Biochemist: The target is a DUF3368 domain-containing protein from Cyanophyceae, with this sequence: MIVISDTSAITNLASINKLALLPLLYQQVIIPEAVYRELVDIEPPVPGSAEVQAASWLEVKLITNREVVERLQTEVRLDPGESEAIALVLELGADLLLIDERRGRAEADRLGIKITGLLGILVEAKR

The starting nanobody, numbered sequentially rather than by an antibody scheme, is: QVQLVESGGGLVQPGRSLRLSCAASGYDGIPKLMAWYRQAPGKQRELVASINVLGDADYADSVKGRFTISRDNGKNTVYLQMNSLKPEDTAVYYCNVRYRDYWGQGTQVTVSS

Modelled complex:
């Protein structure tokens, strides 16, 4: 199972102290470089910044298909993290995208990408 | 305290090779992204190469095919193999934990006849 996350799912879980659900449910989560930057290279610090730097269950992947990323940014007007997350799903054939932001969720759905977010993760963890 | 120590720079003739090393200490765990930057006098610092924990790498167009970044996660060390050096590669080379403000003093590379 290949699980990719956008920034929003990570910051939302971290803000309620539930980031540990990600390794519990998915074992390994992948983020693109733009998501990593959004989590660590920002002032003031966002929830989850220190945790993602230390987390062995989190893998940072570099995008190879910049054309898809550029199209999502310019034509769909997604931010860099969302654009790279969706592009990475397509590059890797990922099974699930963790994303809470409305525009990113809508584009992922249009592309046939399976998504979940904060609420779906919490529901899954109760089971 | 995070410390980055670069080594391996020097003066070489065009066409020759150098291998730079960077030892990272004091970092909590294994850095997710490591990078080499360079800065020539009067110019902005520029990204040369970056590498993730798995060894996947990305390069500036000006060095593709000539430079290779690699890392040894057991030693928290990152390397830059620089082949076919040109005068334009003359700069101070810095390693960095990407997107963090951890920099060493740099190592000078001078490519000159």

Structural biologist: The structures, and every verdict on whether binding rises, falls or holds, are computed rather than measured.

Biochemist: What does the binder replacement D56S do?

Structural biologist: Asp56, in CDR2, forms a salt bridge with target Lys61. With serine there, predicted binding is reduced. Ser56 only grazes target Leu62, and the lost charge pairing is the likely cost. The starting design remains our baseline, the best design so far, from which each mutant is made.

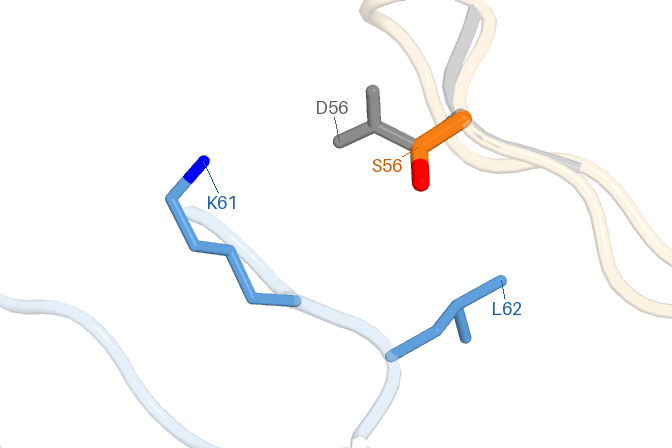
D56S is shown with target Lys61 and Leu62, the old side chain in gray, the new one in orange and the target residues in blue. Only one of the repeated predictions is pictured each time, with dashes for its possible hydrogen bonds; the discussion ignores those that don't recur across predictions.

Biochemist: And A57L, next door?

Structural biologist: Binder Ala57 makes only marginal contact with target Leu62. The replacement is predicted to weaken binding. Leucine gains nothing beyond that same faint contact despite its size, so the contacts don't explain the loss.

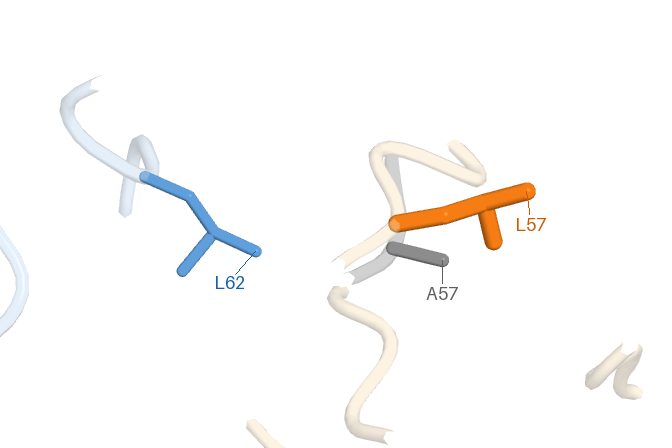
A57L is shown beside target Leu62.

Biochemist: What about Y99L, in CDR3?

Structural biologist: Tyr99 hydrogen-bonds to target Glu33 and lies against Glu33, Tyr36, Arg37 and Asp41, a mostly helical patch of the target. Computed binding goes down sharply, and the mutant cannot be placed reliably on the target. Leucine probably lacks the reach and flat surface to cover that patch, and it has no hydroxyl.

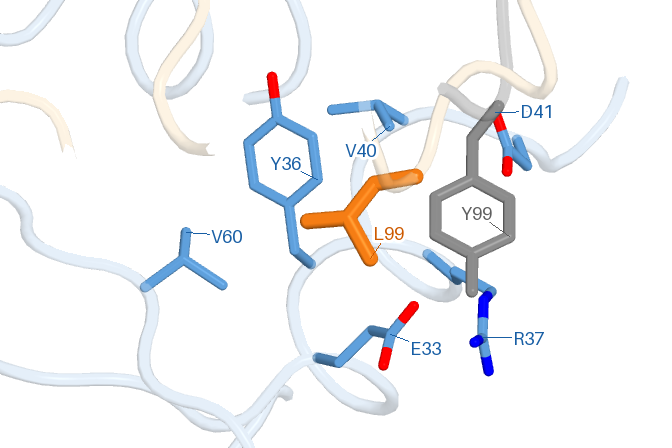
Y99L is shown with target Glu33, Tyr36, Arg37, Val40, Asp41 and Val60.

Biochemist: How does L33A fare in CDR1?

Structural biologist: Binder Leu33 nestles against the target's Glu33, Tyr36 and Val60. The predicted effect is strongly negative. No dependable bound arrangement emerges, but trimming leucine to a methyl group would plausibly leave a hollow between the target's helix and strand.

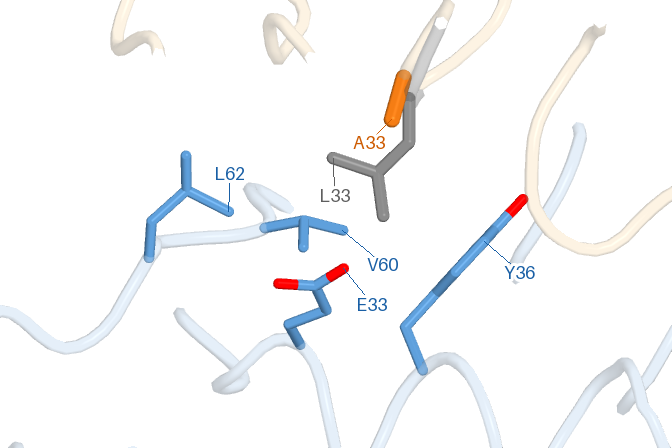
L33A is laid onto the earlier design's pose, with target Glu33, Tyr36, Val60 and Leu62.

Biochemist: What happens with K32F?

Structural biologist: Lys32, also in CDR1, rests along target Tyr36, Leu58 and Val60 and hydrogen-bonds to the target backbone at Ala55 and Leu58. Phenylalanine is predicted to be very harmful, leaving the complex uncertain. Lysine offers a greasy stem with a tip that donates hydrogen bonds, and a rigid nonpolar ring presumably cannot do both jobs.

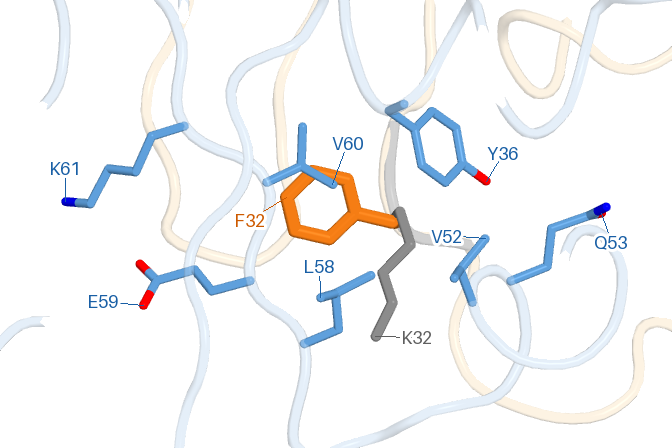
K32F is laid onto the earlier design's pose, with target residues including Tyr36, Leu58 and Val60.

Biochemist: And phenylalanine one position along, L33F?

Structural biologist: This replaces the leucine that touches target Glu33, Tyr36 and Val60. Predicted binding is greatly reduced. There is no trustworthy structure to read contacts from, though the ring may be too bulky for the space. Being hydrophobic is apparently not enough here.

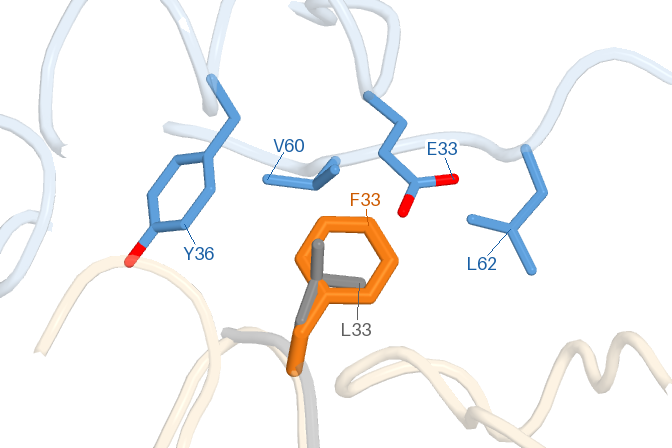
L33F is overlaid on the earlier design's pose, beside target Glu33, Tyr36, Val60 and Leu62.

Biochemist: What about L33V, which keeps the side chain aliphatic?

Structural biologist: The same contacts with target Glu33, Tyr36 and Val60 are at stake. Valine is predicted to weaken binding severely, and the binder finds no convincing placement. Valine is shorter and branches closer to the backbone, so it may not reach the surface that leucine covers.

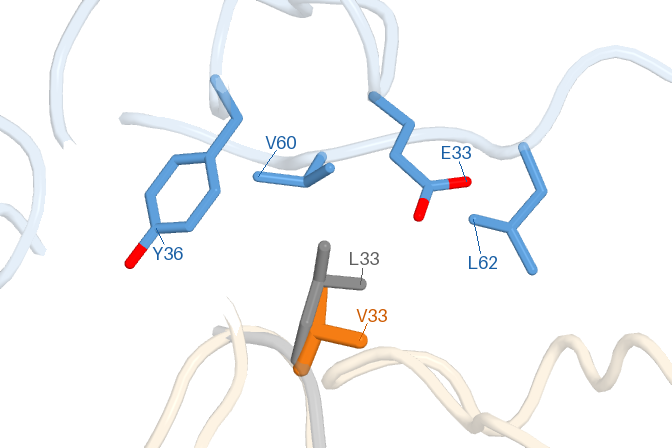
L33V is laid onto the earlier design's pose, with target Glu33, Tyr36, Val60 and Leu62.

Biochemist: Back in CDR2, what does L54R do?

Structural biologist: Leu54 leans on Glu59, in a target strand. Predicted binding is improved, and this mutant becomes the baseline. Arg54 keeps that packing and adds a salt bridge to the same glutamate, which probably explains the gain: its long stem supplies contact while its tip complements the charge. CDR3 adjusts too. Binder Tyr99 picks up target Val40, while binder Arg100 gives up its packing against target Val40 and Gln53 and its hydrogen bond to the latter.

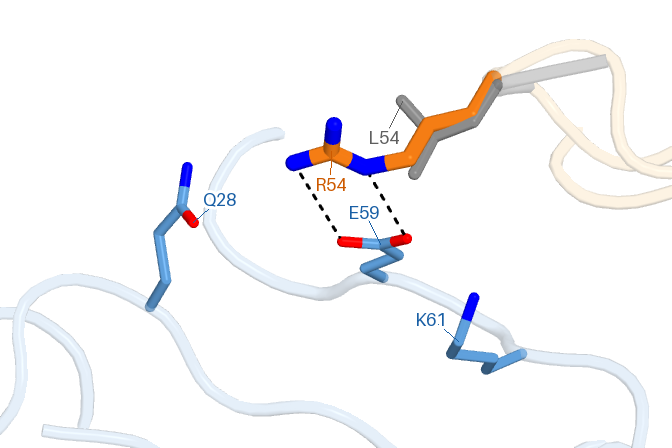
L54R is shown with target Gln28, Glu59 and Lys61.

Biochemist: On that baseline, how does R100T fare?

Structural biologist: Arg100 now hydrogen-bonds to the backbone of target Val40. Computed binding goes down steeply. Thr100 merely brushes target Gln53, binder Tyr99 loses target Val40, and binder Lys32 loses its hydrogen bond to the backbone of target Leu58. Threonine seems too short to stand in for arginine, and the disturbance appears to spread to CDR1.

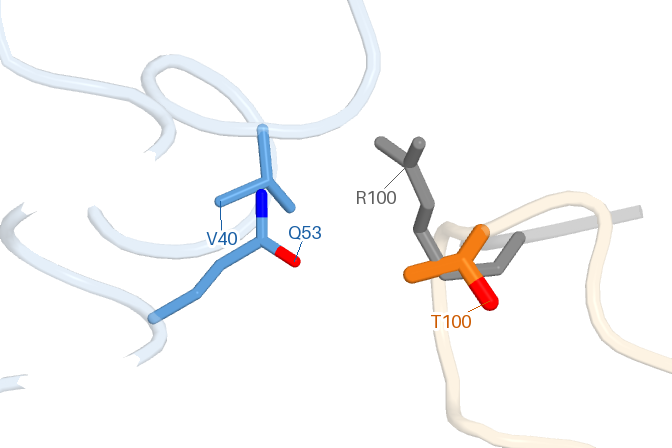
R100T is shown with target Val40 and Gln53.

Biochemist: What is the prediction for L33Y?

Structural biologist: Binder Leu33 still sits against target Glu33, Tyr36 and Val60. The predicted effect is strongly negative, with no reliable model of the complex. Since both smaller and aromatic side chains do badly here, the site probably selects for leucine's particular size and shape.

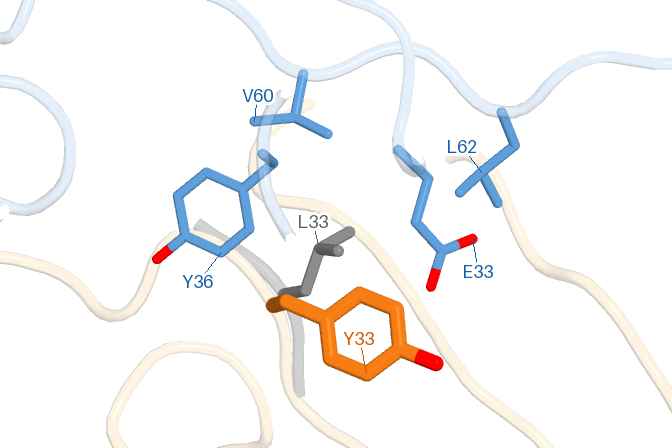
L33Y is overlaid on the earlier design's pose, with target Glu33, Tyr36, Val60 and Leu62.

Biochemist: And R100Q?

Structural biologist: This removes the arginine bonded to the backbone of target Val40. Predicted binding is much reduced. Gln100 does hydrogen-bond to target Gln53, but binder Tyr99 comes away from target Tyr36 and Val40. A new hydrogen bond may count for little when the neighbouring ring loses part of its seat.

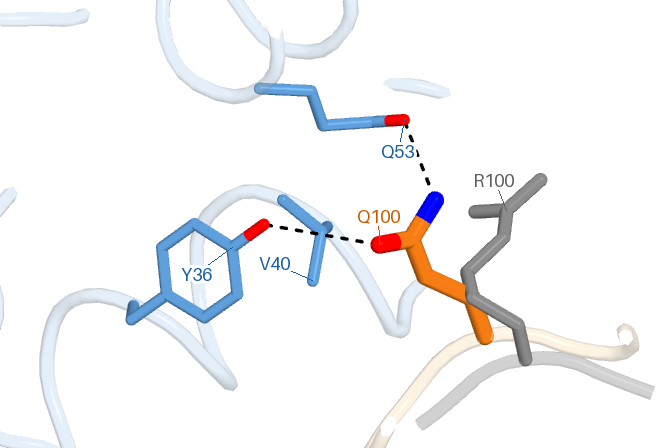
R100Q is shown with target Tyr36, Val40 and Gln53.

Biochemist: What about proline there, R100P?

Structural biologist: The starting point is again Arg100's hydrogen bond to target Val40. Proline is predicted to be very harmful, and the binder's position becomes uncertain. It cannot donate a hydrogen bond and it restricts the backbone, so it may distort CDR3 as well as removing arginine's reach and charge.

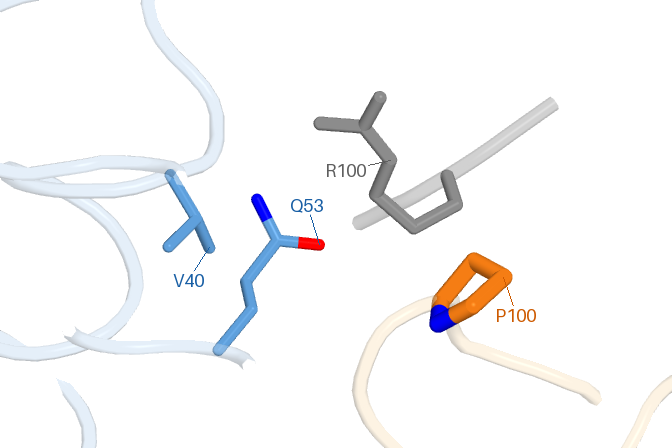
R100P is shown beside target Val40 and Gln53.

Biochemist: How does Y99D turn out?

Structural biologist: In this baseline, Tyr99 touches target Glu33, Tyr36, Arg37, Val40 and Asp41, with a hydrogen bond to the glutamate. Aspartate is predicted to weaken binding greatly, and no new contacts can be assigned with confidence. Losing the ring probably strips out the packing, and the target's Glu33 and Asp41 may also repel the added negative charge.

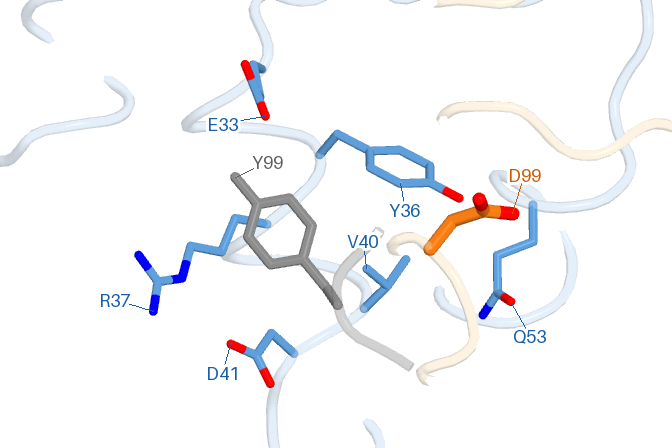
Y99D is laid onto the earlier design's pose, with target Glu33, Tyr36, Arg37, Val40, Asp41 and Gln53.

Biochemist: And Y99F?

Structural biologist: Tyr99 spreads over that same patch and hydrogen-bonds to target Glu33, and this replacement deletes only its hydroxyl. Computed binding goes down, though less drastically than with aspartate. Phe99 retains all the packing but lacks the hydrogen bond. That suggests the ring does much of the work and the hydroxyl adds a contribution of its own.

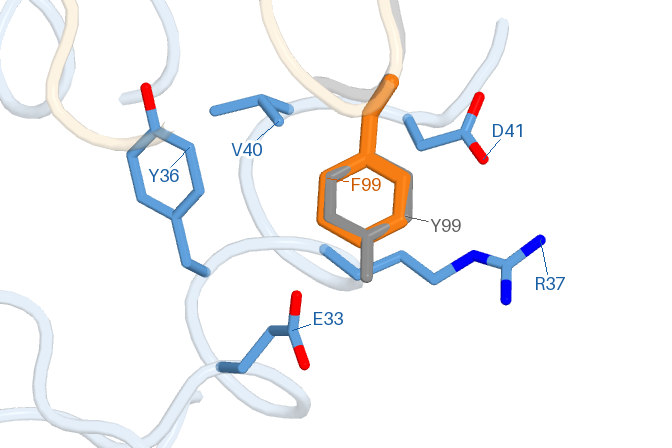
Y99F is shown with target Glu33, Tyr36, Arg37, Val40 and Asp41.

Biochemist: What does Y27P do in CDR1?

Structural biologist: Tyr27 only skims target Gln53. Predicted binding is greatly reduced. Pro27 has no persistent contact with the target, but so faint a lost contact hardly explains the drop. Proline might reshape the loop that presents the binder's Lys32 and Leu33.

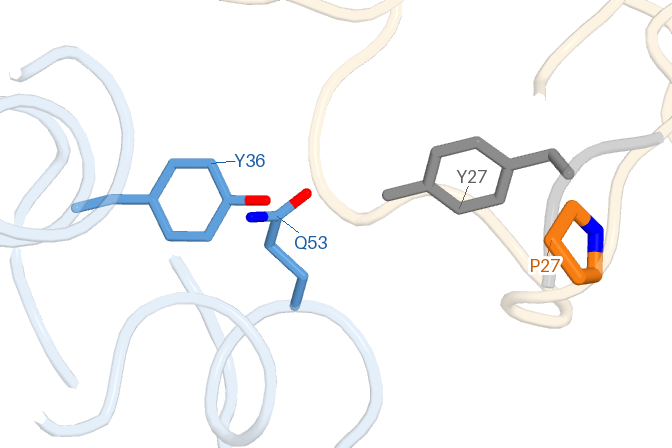
Y27P is shown with target Tyr36 and Gln53.

Biochemist: What about N52D, in CDR2?

Structural biologist: Asn52 hydrogen-bonds to the backbone of target Val60. The replacement is predicted to strengthen binding, so it joins L54R in the baseline. Asp52 forms a salt bridge with target Lys61, hydrogen-bonds to the backbone of target Leu62 instead, and fits against both residues. Nearby, binder Val53 gains contact with target Glu59, binder Arg54 reaches target Lys61, and binder Leu33 trades target Tyr36 for Leu62. Adding a complementary charge with almost no change in size probably settles CDR2 more snugly along the strand.

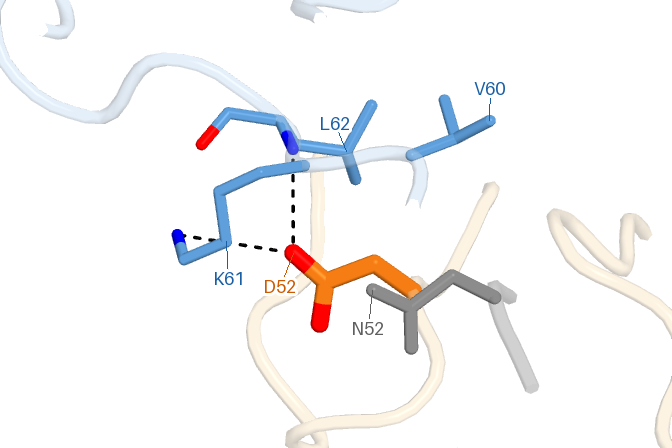
N52D is shown with target Val60, Lys61 and Leu62.

Biochemist: With that in place, what does R54H do?

Structural biologist: Arg54 lies against target Glu59 and Lys61 and forms a salt bridge with the glutamate. The predicted effect is negative. His54 still touches target Glu59 and hydrogen-bonds to it, but the salt bridge and the lysine contact are gone, as is binder Val53's contact with that glutamate. Shorter and mostly neutral, histidine is probably a poorer partner for a carboxylate, as is the original leucine.

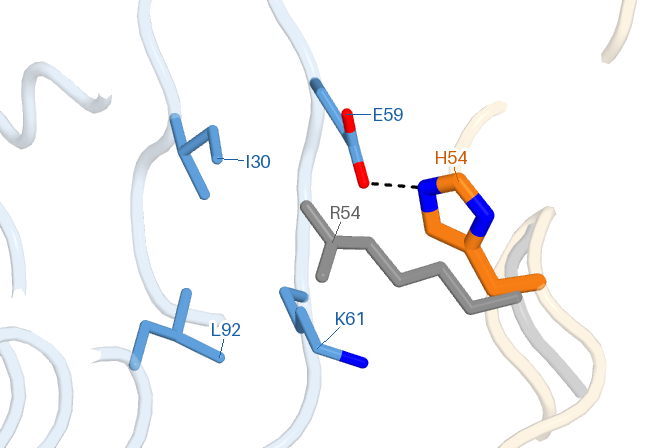
R54H is shown with target Ile30, Glu59, Lys61 and Leu92.

Biochemist: How does K32P fare?

Structural biologist: Lys32 here rests on target Tyr36 and Val60 and still bonds to the target backbone at Ala55 and Leu58. Computed binding goes down heavily, with no well-defined complex. Like phenylalanine, proline has no side-chain amine for those bonds, and it may also bend CDR1 out of shape.

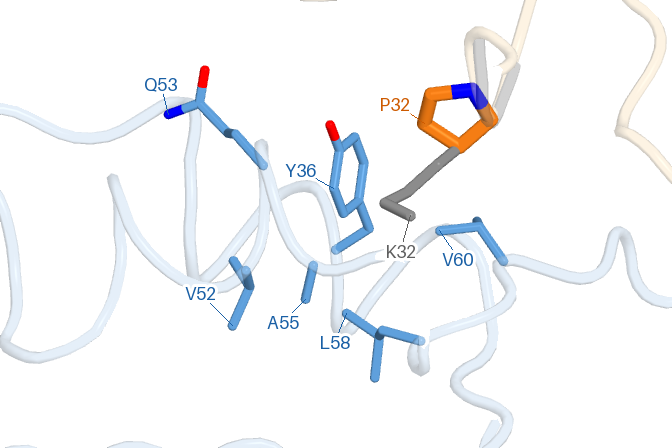
K32P is overlaid on the earlier design's pose, with target residues including Tyr36, Ala55, Leu58 and Val60.

Biochemist: And Y99R?

Structural biologist: Tyr99 still hydrogen-bonds to target Glu33 and covers it along with target Tyr36, Arg37, Val40 and Asp41. Arginine is predicted to be very harmful, and no credible binding mode appears. It could in principle pair with the acidic residues, but a flexible charged chain probably cannot reproduce the ring's fit, and target Arg37 may repel it.

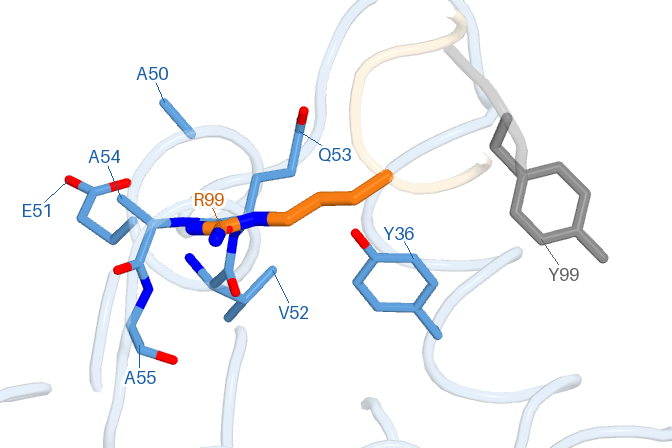
Y99R is laid onto the earlier design's pose, with target Tyr36 and the stretch from Ala50 to Ala55.

Biochemist: Which design comes out best overall?

Structural biologist: The one carrying L54R and N52D. Its predicted binding is greatly improved over the start, and its interface is modelled with confidence. Its sequence is: QVQLVESGGGLVQPGRSLRLSCAASGYDGIPKLMAWYRQAPGKQRELVASIDVRGDADYADSVKGRFTISRDNGKNTVYLQMNSLKPEDTAVYYCNVRYRDYWGQGTQVTVSS

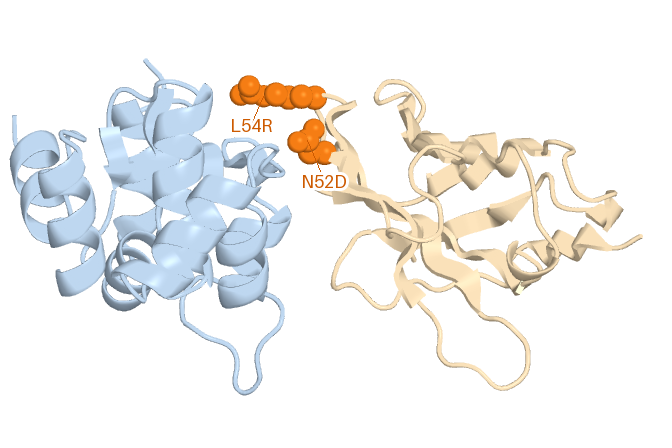
The whole final complex is shown with the target in pale blue, the binder in pale orange and the side chains that differ from the start as orange spheres.

Biochemist: So what does this target want from a binder?

Structural biologist: The predictions favor a CDR2 whose charges complement the target's strand: binder Arg54 opposite target Glu59, and binder Asp52 and Asp56 opposite target Lys61. At each of these positions, the charged residue is predicted to outperform the neutral or mostly neutral alternatives tried.

In CDR1, they favor a close fit. Lys32 supplies a long stem against target Tyr36 and Val60 and hydrogen bonds to the target backbone at Ala55 and Leu58. Leu33 supplies a medium-sized aliphatic side chain against target Glu33, Val60 and Leu62.

In CDR3, they favor Tyr99, with its ring on the target helix and its hydroxyl at target Glu33. They also favor the long, positive Arg100, although its partner varies between models and is target Gln53 in the final one. Binder Arg98 forms a salt bridge with target Glu33, but no mutant tests its importance.

The predictions argue against shrinking binder position 33 or making it aromatic, removing the ring or hydroxyl at 99, and giving up the long basic side chains at 32 and 100. They also disfavor proline at binder positions 27, 32 and 100, even though the first of these scarcely meets the target.